# Mutating a minibinder against a DUF615 domain-containing protein

The target is a bacterial DUF615 domain-containing protein.

Target sequence: MEMDEEFDQEMPLSKTRLKKLAKEVESLAVQLTELSDAAFSQFELDMDLREEVVLARETRGRGSHKRQIKHLASLLRQQPDATARIKTALEALDQVALGDRRQFHQLEQLRDRLCDPASFQDAFDEVLELCPAIDRKVIARLSRSVHQHNDRRAARELFRRLRDQLTE

Starting binder sequence: MSDDRREAKEDFIEFLVRQYRRQAAEIRARAAAAGSPEADRRASEELESLKVFYKARIEEARRDFQ

Folding the sequences together gives this model.
């Protein structure tokens, strides 16, 4: 069971634990209704299940939405194999999106370290290791312009060059 | 919206476009190496899914970047 580690707290096998598992399926139903139209159109679902997800999505903003979510969750509980596939697909989408945000933040941090004289040399060495094809003289020149003149245009250009090399 | 936030939003959107392009190139390269009609069909499906995924995320960033 891929989720066993999340339950290592030795929670008693009790009504509390069963309610937690049932709430996880309800969370999947909510996630299906919150997908963008584009993501939803590419999501693989059985025809009957797809129709129920469409109905639930159409009730967003209406008083019936919570009832439709609970109905969808009930159907998902009846189809454990389909529910497992849905959970895996939704987790994969989340992991890609989280990875992209993490990488973007790492680029911002690397640029900031180049822009700080105290961390410049370590960051410069890291850039040359990660991006051996990068123009080292330009990186050094832009960094010095930030150090000496608080040159915001140079800082933006540093980011763009790192991004372009690491997303090649 | 402040200049710093606007620039960060635009930088993130361009980063997402580049992530899409890189992954699309990898999908195409795998299909070319395999060289079969079935590999081409799978790549076409993967490319459409990738396009949809990044289009949705770019639209989200335009609305809600924080």
């Amino acid at each position: 069971m891929e989720m066993d580690e999340e339950f290592d707290q030795e929670m008693p096998l009790s009504k509390t634990r069963l309610k937690k598992l049932a709430k996880e399926v309800e969370s999947l139903a909510v996630q299906l209704t919150e997908l963008s139209d584009a993501a939803f159109s590419q999501f693989e679902l059985d025809m009957d299940l797809r129709e129920e997800v469409v109905l639930a999505r159409e009730t967003r903003g209406r008083g019936s939405h919570k009832r439709q979510i609970k109905h969808l969750a009930s159907l998902l509980r009846q189809q454990p194999d389909a529910t497992a596939r849905i959970k895996t697909a939704l987790e994969a989408l989340d992991q890609v999106a989280l990875g992209d945000r993490r990488q973007f933040h790492q680029l911002e941090q690397l640029r900031d370290r180049l822009c700080d004289p105290a961390s410049f040399q370590d960051a410069f060495d890291e850039v040359l290791e990660l991006c051996p094809a990068i123009d080292r003289k330009v990186i050094a020149r832009l960094s010095r312009s930030v150090h000496q003149h608080n040159d915001r245009r140079a800082a933006r250009e540093l980011f763009r060059r790192l991004r372009d090399q690491l997303t090649e | 919206m402040s200049d710093d936030r606007r620039e960060a939003k635009e930088d993130f959107i361009e980063f997402l476009v580049r992530q899409y392009r890189r992954q699309a190139a990898e999908i195409r390269a795998r299909a070319a190496a395999a060289g079969s009609p079935e590999a081409d069909r799978r790549a076409s499906e993967e490319l459409e899914s990738l396009k949809v995924f990044y289009k949705a995320r770019i639209e989200e960033a335009r609305r809600d970047f924080q």

All structures and binding effects here are computed, and only experiments could confirm them.

Mutant 1. Here the binder's Arg57 to Asn is examined, and predicted binding is essentially unaffected. On helix 2, Arg57 rests against target Ala97 and forms a salt bridge with target Asp100. The shorter, neutral Asn only grazes Ala97, so the bridge appears dispensable. The starting design remains the incumbent.

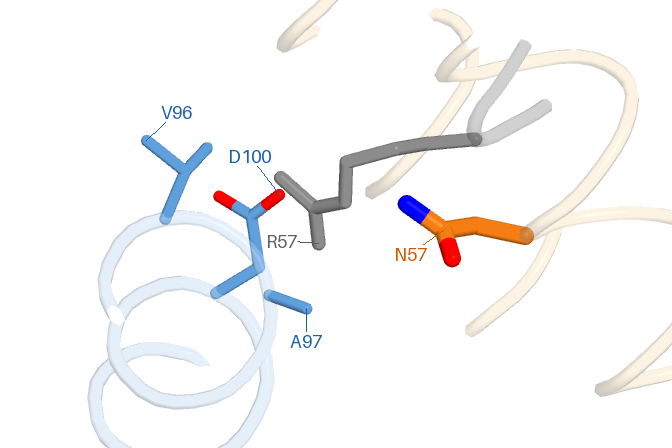
Arg57 to Asn, with the old side chain gray, the new one orange, and target Val96, Ala97 and Asp100 blue. Here and below, any dashes link polar atoms that lie close in one sampled model; a bond that most other predictions lack is treated as absent in the text.

Mutant 2. Phe15 to Leu greatly weakens predicted binding. On helix 1, the Phe ring lies among target Asp100, Gln103, Phe104, Leu107, Arg163 and Thr167. With Leu, the binder cannot be placed reliably. Leu is hydrophobic too, but smaller, and probably cannot fill this site unaided.

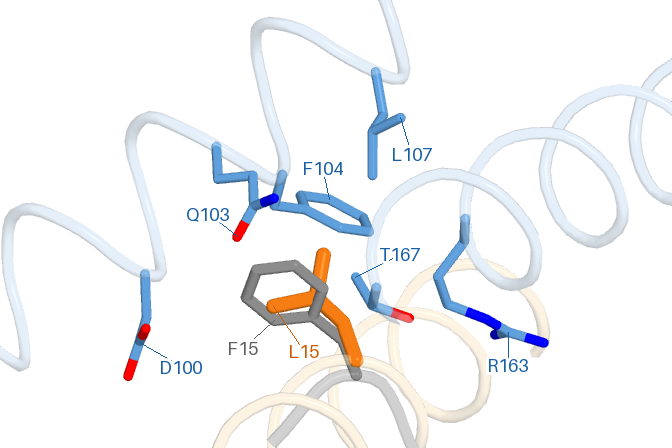
Phe15 to Leu, among target Asp100, Gln103, Phe104, Leu107, Arg163 and Thr167.

Mutant 3. The binder with Asp4 to Val, Glu7 to Ala and Ala8 to Leu is predicted to bind far less avidly than the incumbent. Early in helix 1, Asp4 pairs with target Arg152, Glu7 pairs with target Arg152 and Arg156, and Ala8 brushes target Phe104. The mutant yields no dependable complex. Lost charge pairing is a plausible cause, but the mutations cannot be judged separately.

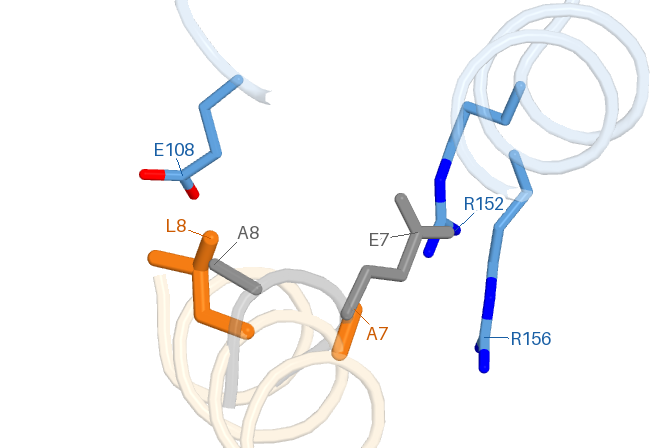
Glu7 to Ala and Ala8 to Leu, near target Glu108, Arg152 and Arg156.

Mutant 4. The Arg18 to Val mutant's computed affinity increases. On helix 1, Arg18 touches target Thr167 and forms a salt bridge with target Asp164, but it also lies against the positive target Arg163. Val keeps only the contact with Arg163, while binder Glu14 trades its packing there for a salt bridge to target Arg160. Relief of like-charge repulsion may outweigh the lost bridge. This mutant becomes the incumbent.

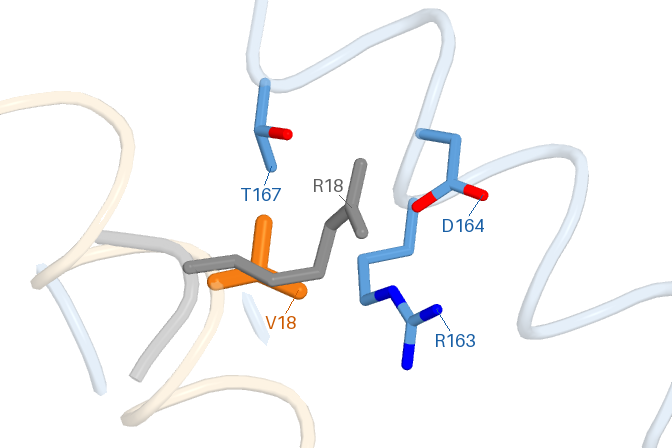
Arg18 to Val, beside target Arg163, Asp164 and Thr167.

Mutant 5. With Ser49 to Glu, the binder is expected to bind about as tightly. Ser49, on helix 2, only skims target Gln42, and Glu finds no lasting partner, so there seems little to gain or lose. The incumbent stays.

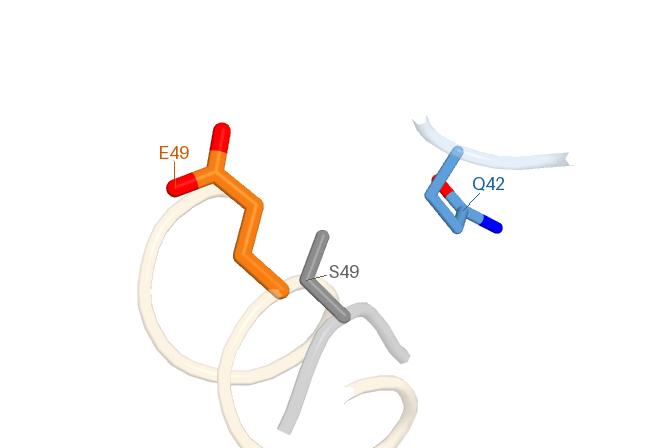
Ser49 to Glu, near target Gln42.

Mutant 6. For the mutant with Glu7 to Trp, Arg22 to Lys and Ala56 to Gly, modelled binding persists largely unchanged. Trp7 gives up a salt bridge to target Arg152 but lies against it and target Arg156, perhaps a fair trade because aromatic rings suit arginine. Lys22 loses a hydrogen bond to the backbone of target Thr167, and Gly56 loses faint contact with target Ser36 and Ala38. The mutant is set aside.

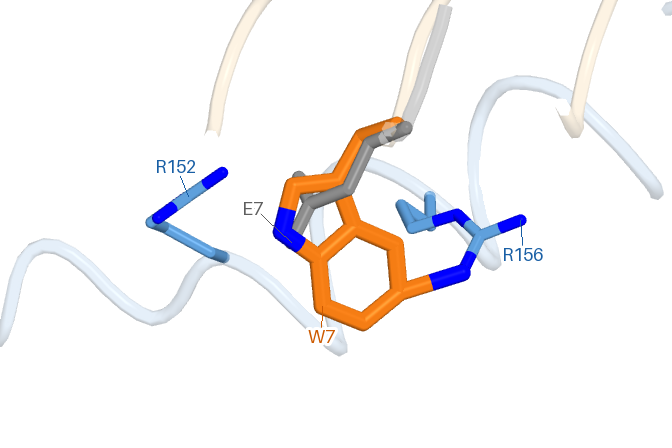
Glu7 to Trp, beside target Arg152 and Arg156.

Mutant 7. Here Ala8 to Arg, Asp11 to Leu and Ala56 to Gly are examined, and together they enhance predicted binding. Where Ala8 hardly reaches target Phe104 and Glu108, Arg presses against both and forms a salt bridge with Glu108. Leu11 keeps Asp's contacts with target Phe104 and Phe159 and adds target Arg160, although binder positions 10 and 11 lose their bridges to target Arg156. Gly56 makes no stable contact. A new charge pair and a greasier neighbor for the aromatic rings could explain the gain, but neither is tested alone. All three mutations join Val18 in the new incumbent.

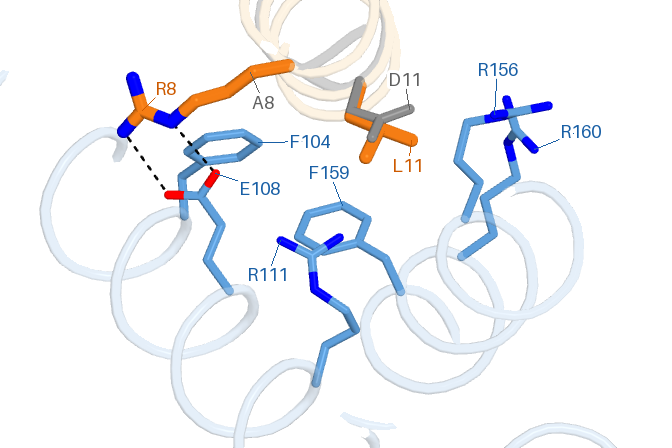
Asp11 to Leu and Ala8 to Arg, with target Phe104, Glu108, Arg156, Phe159 and Arg160.

Mutant 8. Combining Phe15 to Leu, Gln19 to Met and Val52 to Leu leaves predicted binding about unchanged. Leu15 holds target Gln103, Phe104 and Arg163 but loses Asp100 and Leu107. A turn along helix 1, Met19 replaces hydrogen bonds to target Asp100 and Gln103 with packing against Asp100 and Thr167. On helix 2, Leu52 meets target Ala38 and Gln42 more lightly than Val does. Leu15 is tolerated here, unlike in mutant 2, possibly because Met19 supplies nearby bulk. The incumbent stands.

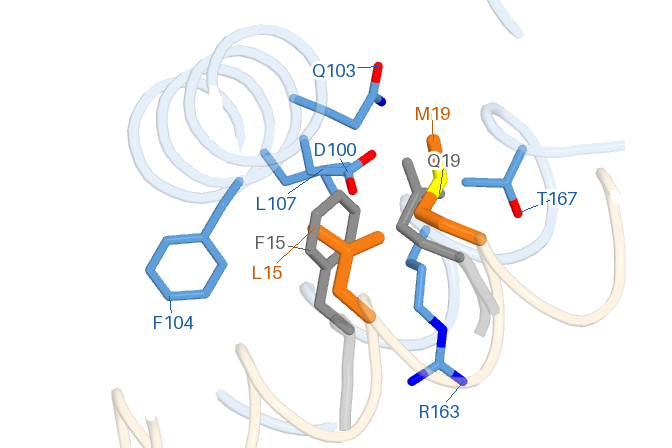
Phe15 to Leu and Gln19 to Met, among target Asp100, Gln103, Phe104, Leu107, Arg163 and Thr167.

Mutant 9. The binder with Glu7 to Trp, Phe12 to Tyr and Glu26 to Arg is predicted to bind about as avidly as the incumbent. Trp7 leans on target Arg156 but forfeits the salt bridges to it and Arg152, again suggesting that Glu7 is replaceable. Tyr12 touches target Arg101 and Phe104 as Phe does, and neither residue at binder position 26 engages the target. None of these mutations is kept.

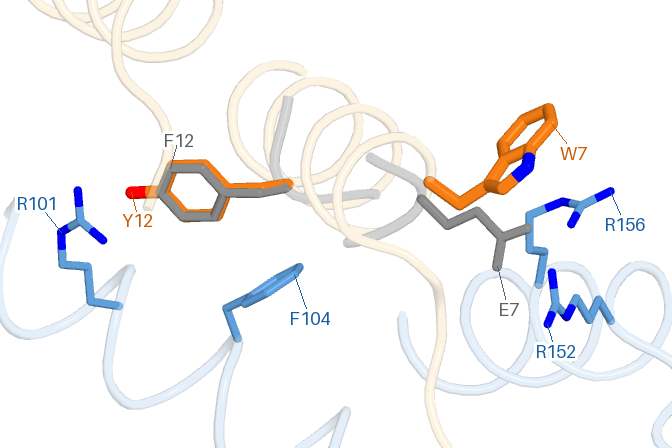
Glu7 to Trp and Phe12 to Tyr, with target Arg101, Phe104, Arg152 and Arg156.

Mutant 10. With Phe12 to Tyr alone, computed affinity is roughly maintained. The ring still meets target Phe104, though no longer Arg101, and binder Leu16 and Val52 ease away from target Asp100 and Gln42, respectively. The aromatic contact seems to be what counts, and the hydroxyl brings no evident benefit. Phe12 stays.

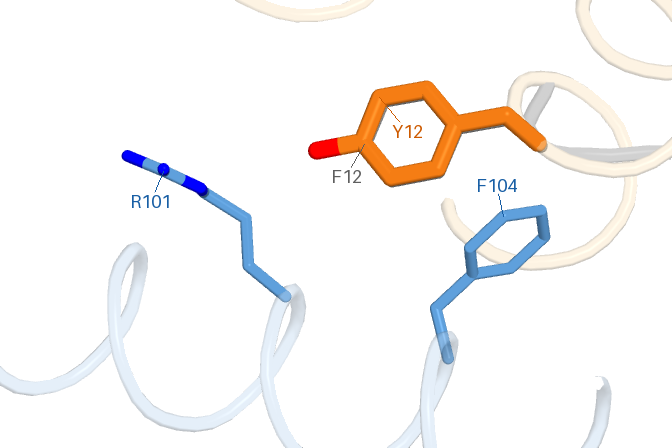
Phe12 to Tyr, beside target Arg101 and Phe104.

Mutant 11. With Glu7 to Trp, Phe15 to Leu and Val52 to Leu, the binder is expected to bind far less tightly. No trustworthy bound structure emerges, so there are no new contacts to read. Each mutation is tolerated in an earlier combination, but Leu15 now lacks Met19. The likeliest cause is loss of the Phe ring's broad contact around target Phe104 and Leu107.

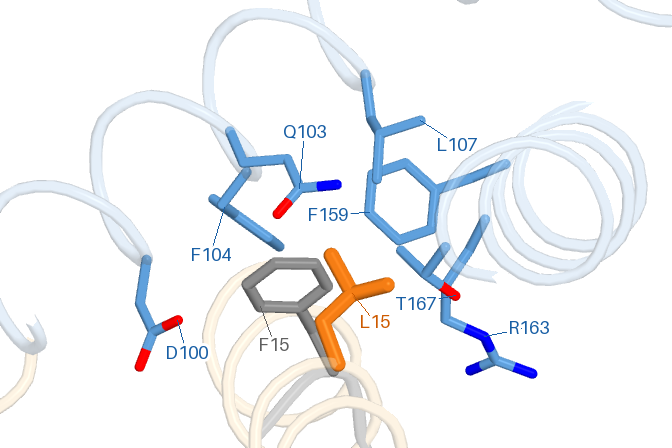
Phe15 to Leu, with the mutant laid onto the incumbent's pose near target Asp100, Phe104, Leu107 and Arg163.

Mutant 12. For the Leu16 to Ile mutant, predicted binding deteriorates. Leu16, on helix 1, sits against target Asp100, whereas Ile scarcely reaches it. Ile branches closer to the backbone, which changes its shape and suits a helix less well. That may matter, since mutant 10 loses the same contact without penalty.

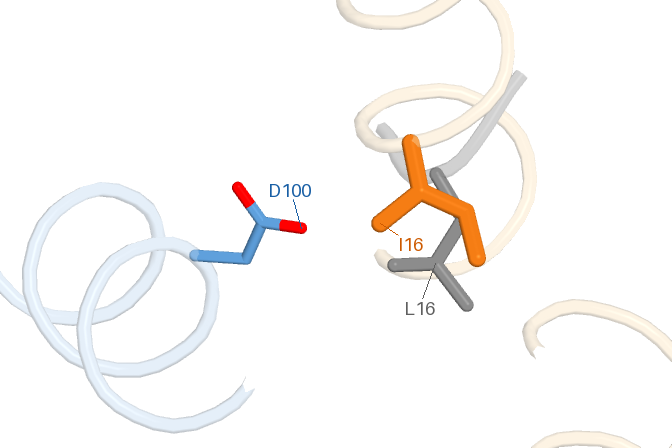
Leu16 to Ile, beside target Asp100.

Mutant 13. Here Arg8 to Tyr, Glu14 to Trp and Leu16 to His are examined, and modelled binding is greatly diminished. Gone are the salt bridges from Arg8 to target Glu108 and from Glu14 to target Arg160 and Arg163. The binder docks differently, with Tyr8 near target Glu24 and Pro80, Trp14 on target Met11 and Leu18, and His16 without a steady partner. These new contacts probably reflect a poor fit at the original site, though no single mutation can be blamed.

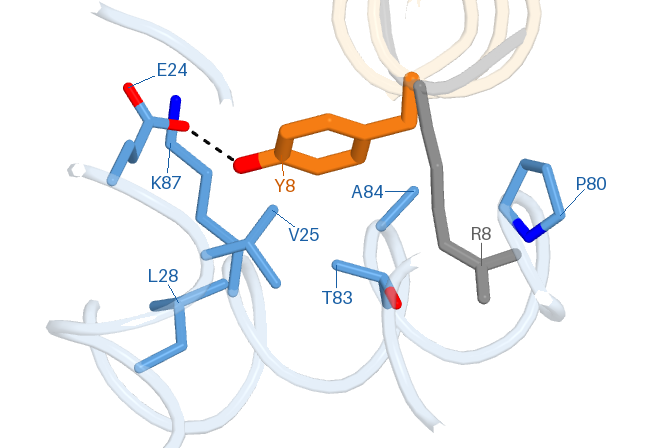
Arg8 to Tyr, with the old binder laid onto the new pose near target Glu24, Val25, Pro80 and Lys87.

Mutant 14. Glu26 to Arg leaves predicted binding much the same. Neither side chain holds the target from this spot late in helix 1, which likely explains why reversing the charge matters little. Elsewhere, some hydrogen bonding appears and some packing fades. The incumbent is retained.

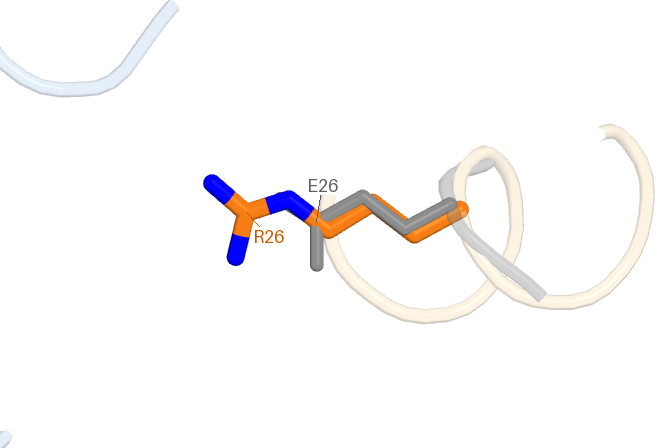
Glu26 to Arg, with no target residue close enough to draw.

Mutant 15. The binder with Phe12 to Thr is expected to bind far less avidly than the incumbent. Phe12 lies against target Arg101 and Phe104, while the mutant has no convincing placement. Since Tyr is tolerated and small, polar Thr is not, this position appears to need a large ring.

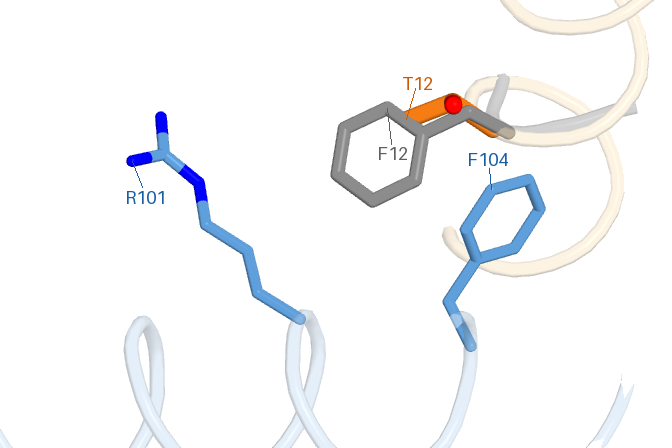
Phe12 to Thr, with the mutant laid onto the incumbent's pose beside target Arg101 and Phe104.

Mutant 16. When Phe15 to Leu is made alone in the present incumbent, computed affinity decreases sharply. The binder shifts, taking Leu15 to target Leu21, Arg77, Pro80 and Thr83. Binder Leu11 leaves target Phe104, and binder Gln19 loses its hydrogen bond to target Asp100. The mutations already adopted therefore do not rescue Leu15, which strengthens the inference that Met19 helps in mutant 8.

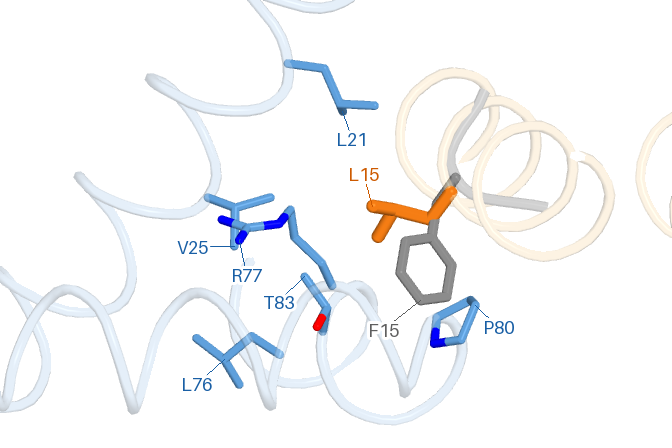
Phe15 to Leu, with the old binder laid onto the new pose near target Leu21, Arg77, Pro80 and Thr83.

The best design is mutant 7, carrying Ala8 to Arg, Asp11 to Leu, Arg18 to Val and Ala56 to Gly. It is predicted to bind far better than the start, through a confidently modelled interface.

Final sequence: MSDDRRERKELFIEFLVVQYRRQAAEIRARAAAAGSPEADRRASEELESLKVFYKGRIEEARRDFQ

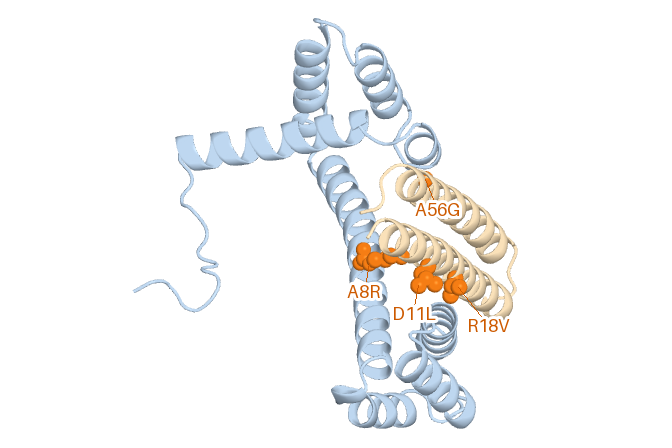
The final complex, with the target pale blue, the binder pale orange, and side chains that differ from the start as orange spheres.

The predictions favor a binder whose helix 1 sets aromatic rings against target Phe104: Phe at position 15, and Phe or Tyr at 12. Nearby, they prefer Leu over Ile at binder position 16, and neutral Val over Arg at 18, facing target Arg163. Binder Arg8 and Leu11 are favored as a set with Gly56. Around this core, acidic binder residues 4, 7 and 14 meet the target's arginines, though Trp can serve at 7. Helix 2 adds hydrophobic contact through Val52 and Phe53, while binder Gln19, Tyr54 and the replaceable Arg57 offer polar groups to target Asp100.

The predictions disfavor shrinking either central ring without compensation, placing positive charge against target Arg163, and combinations that strip several charge pairs at once. The changes tried at binder positions 26, 49 and 57 make little predicted difference.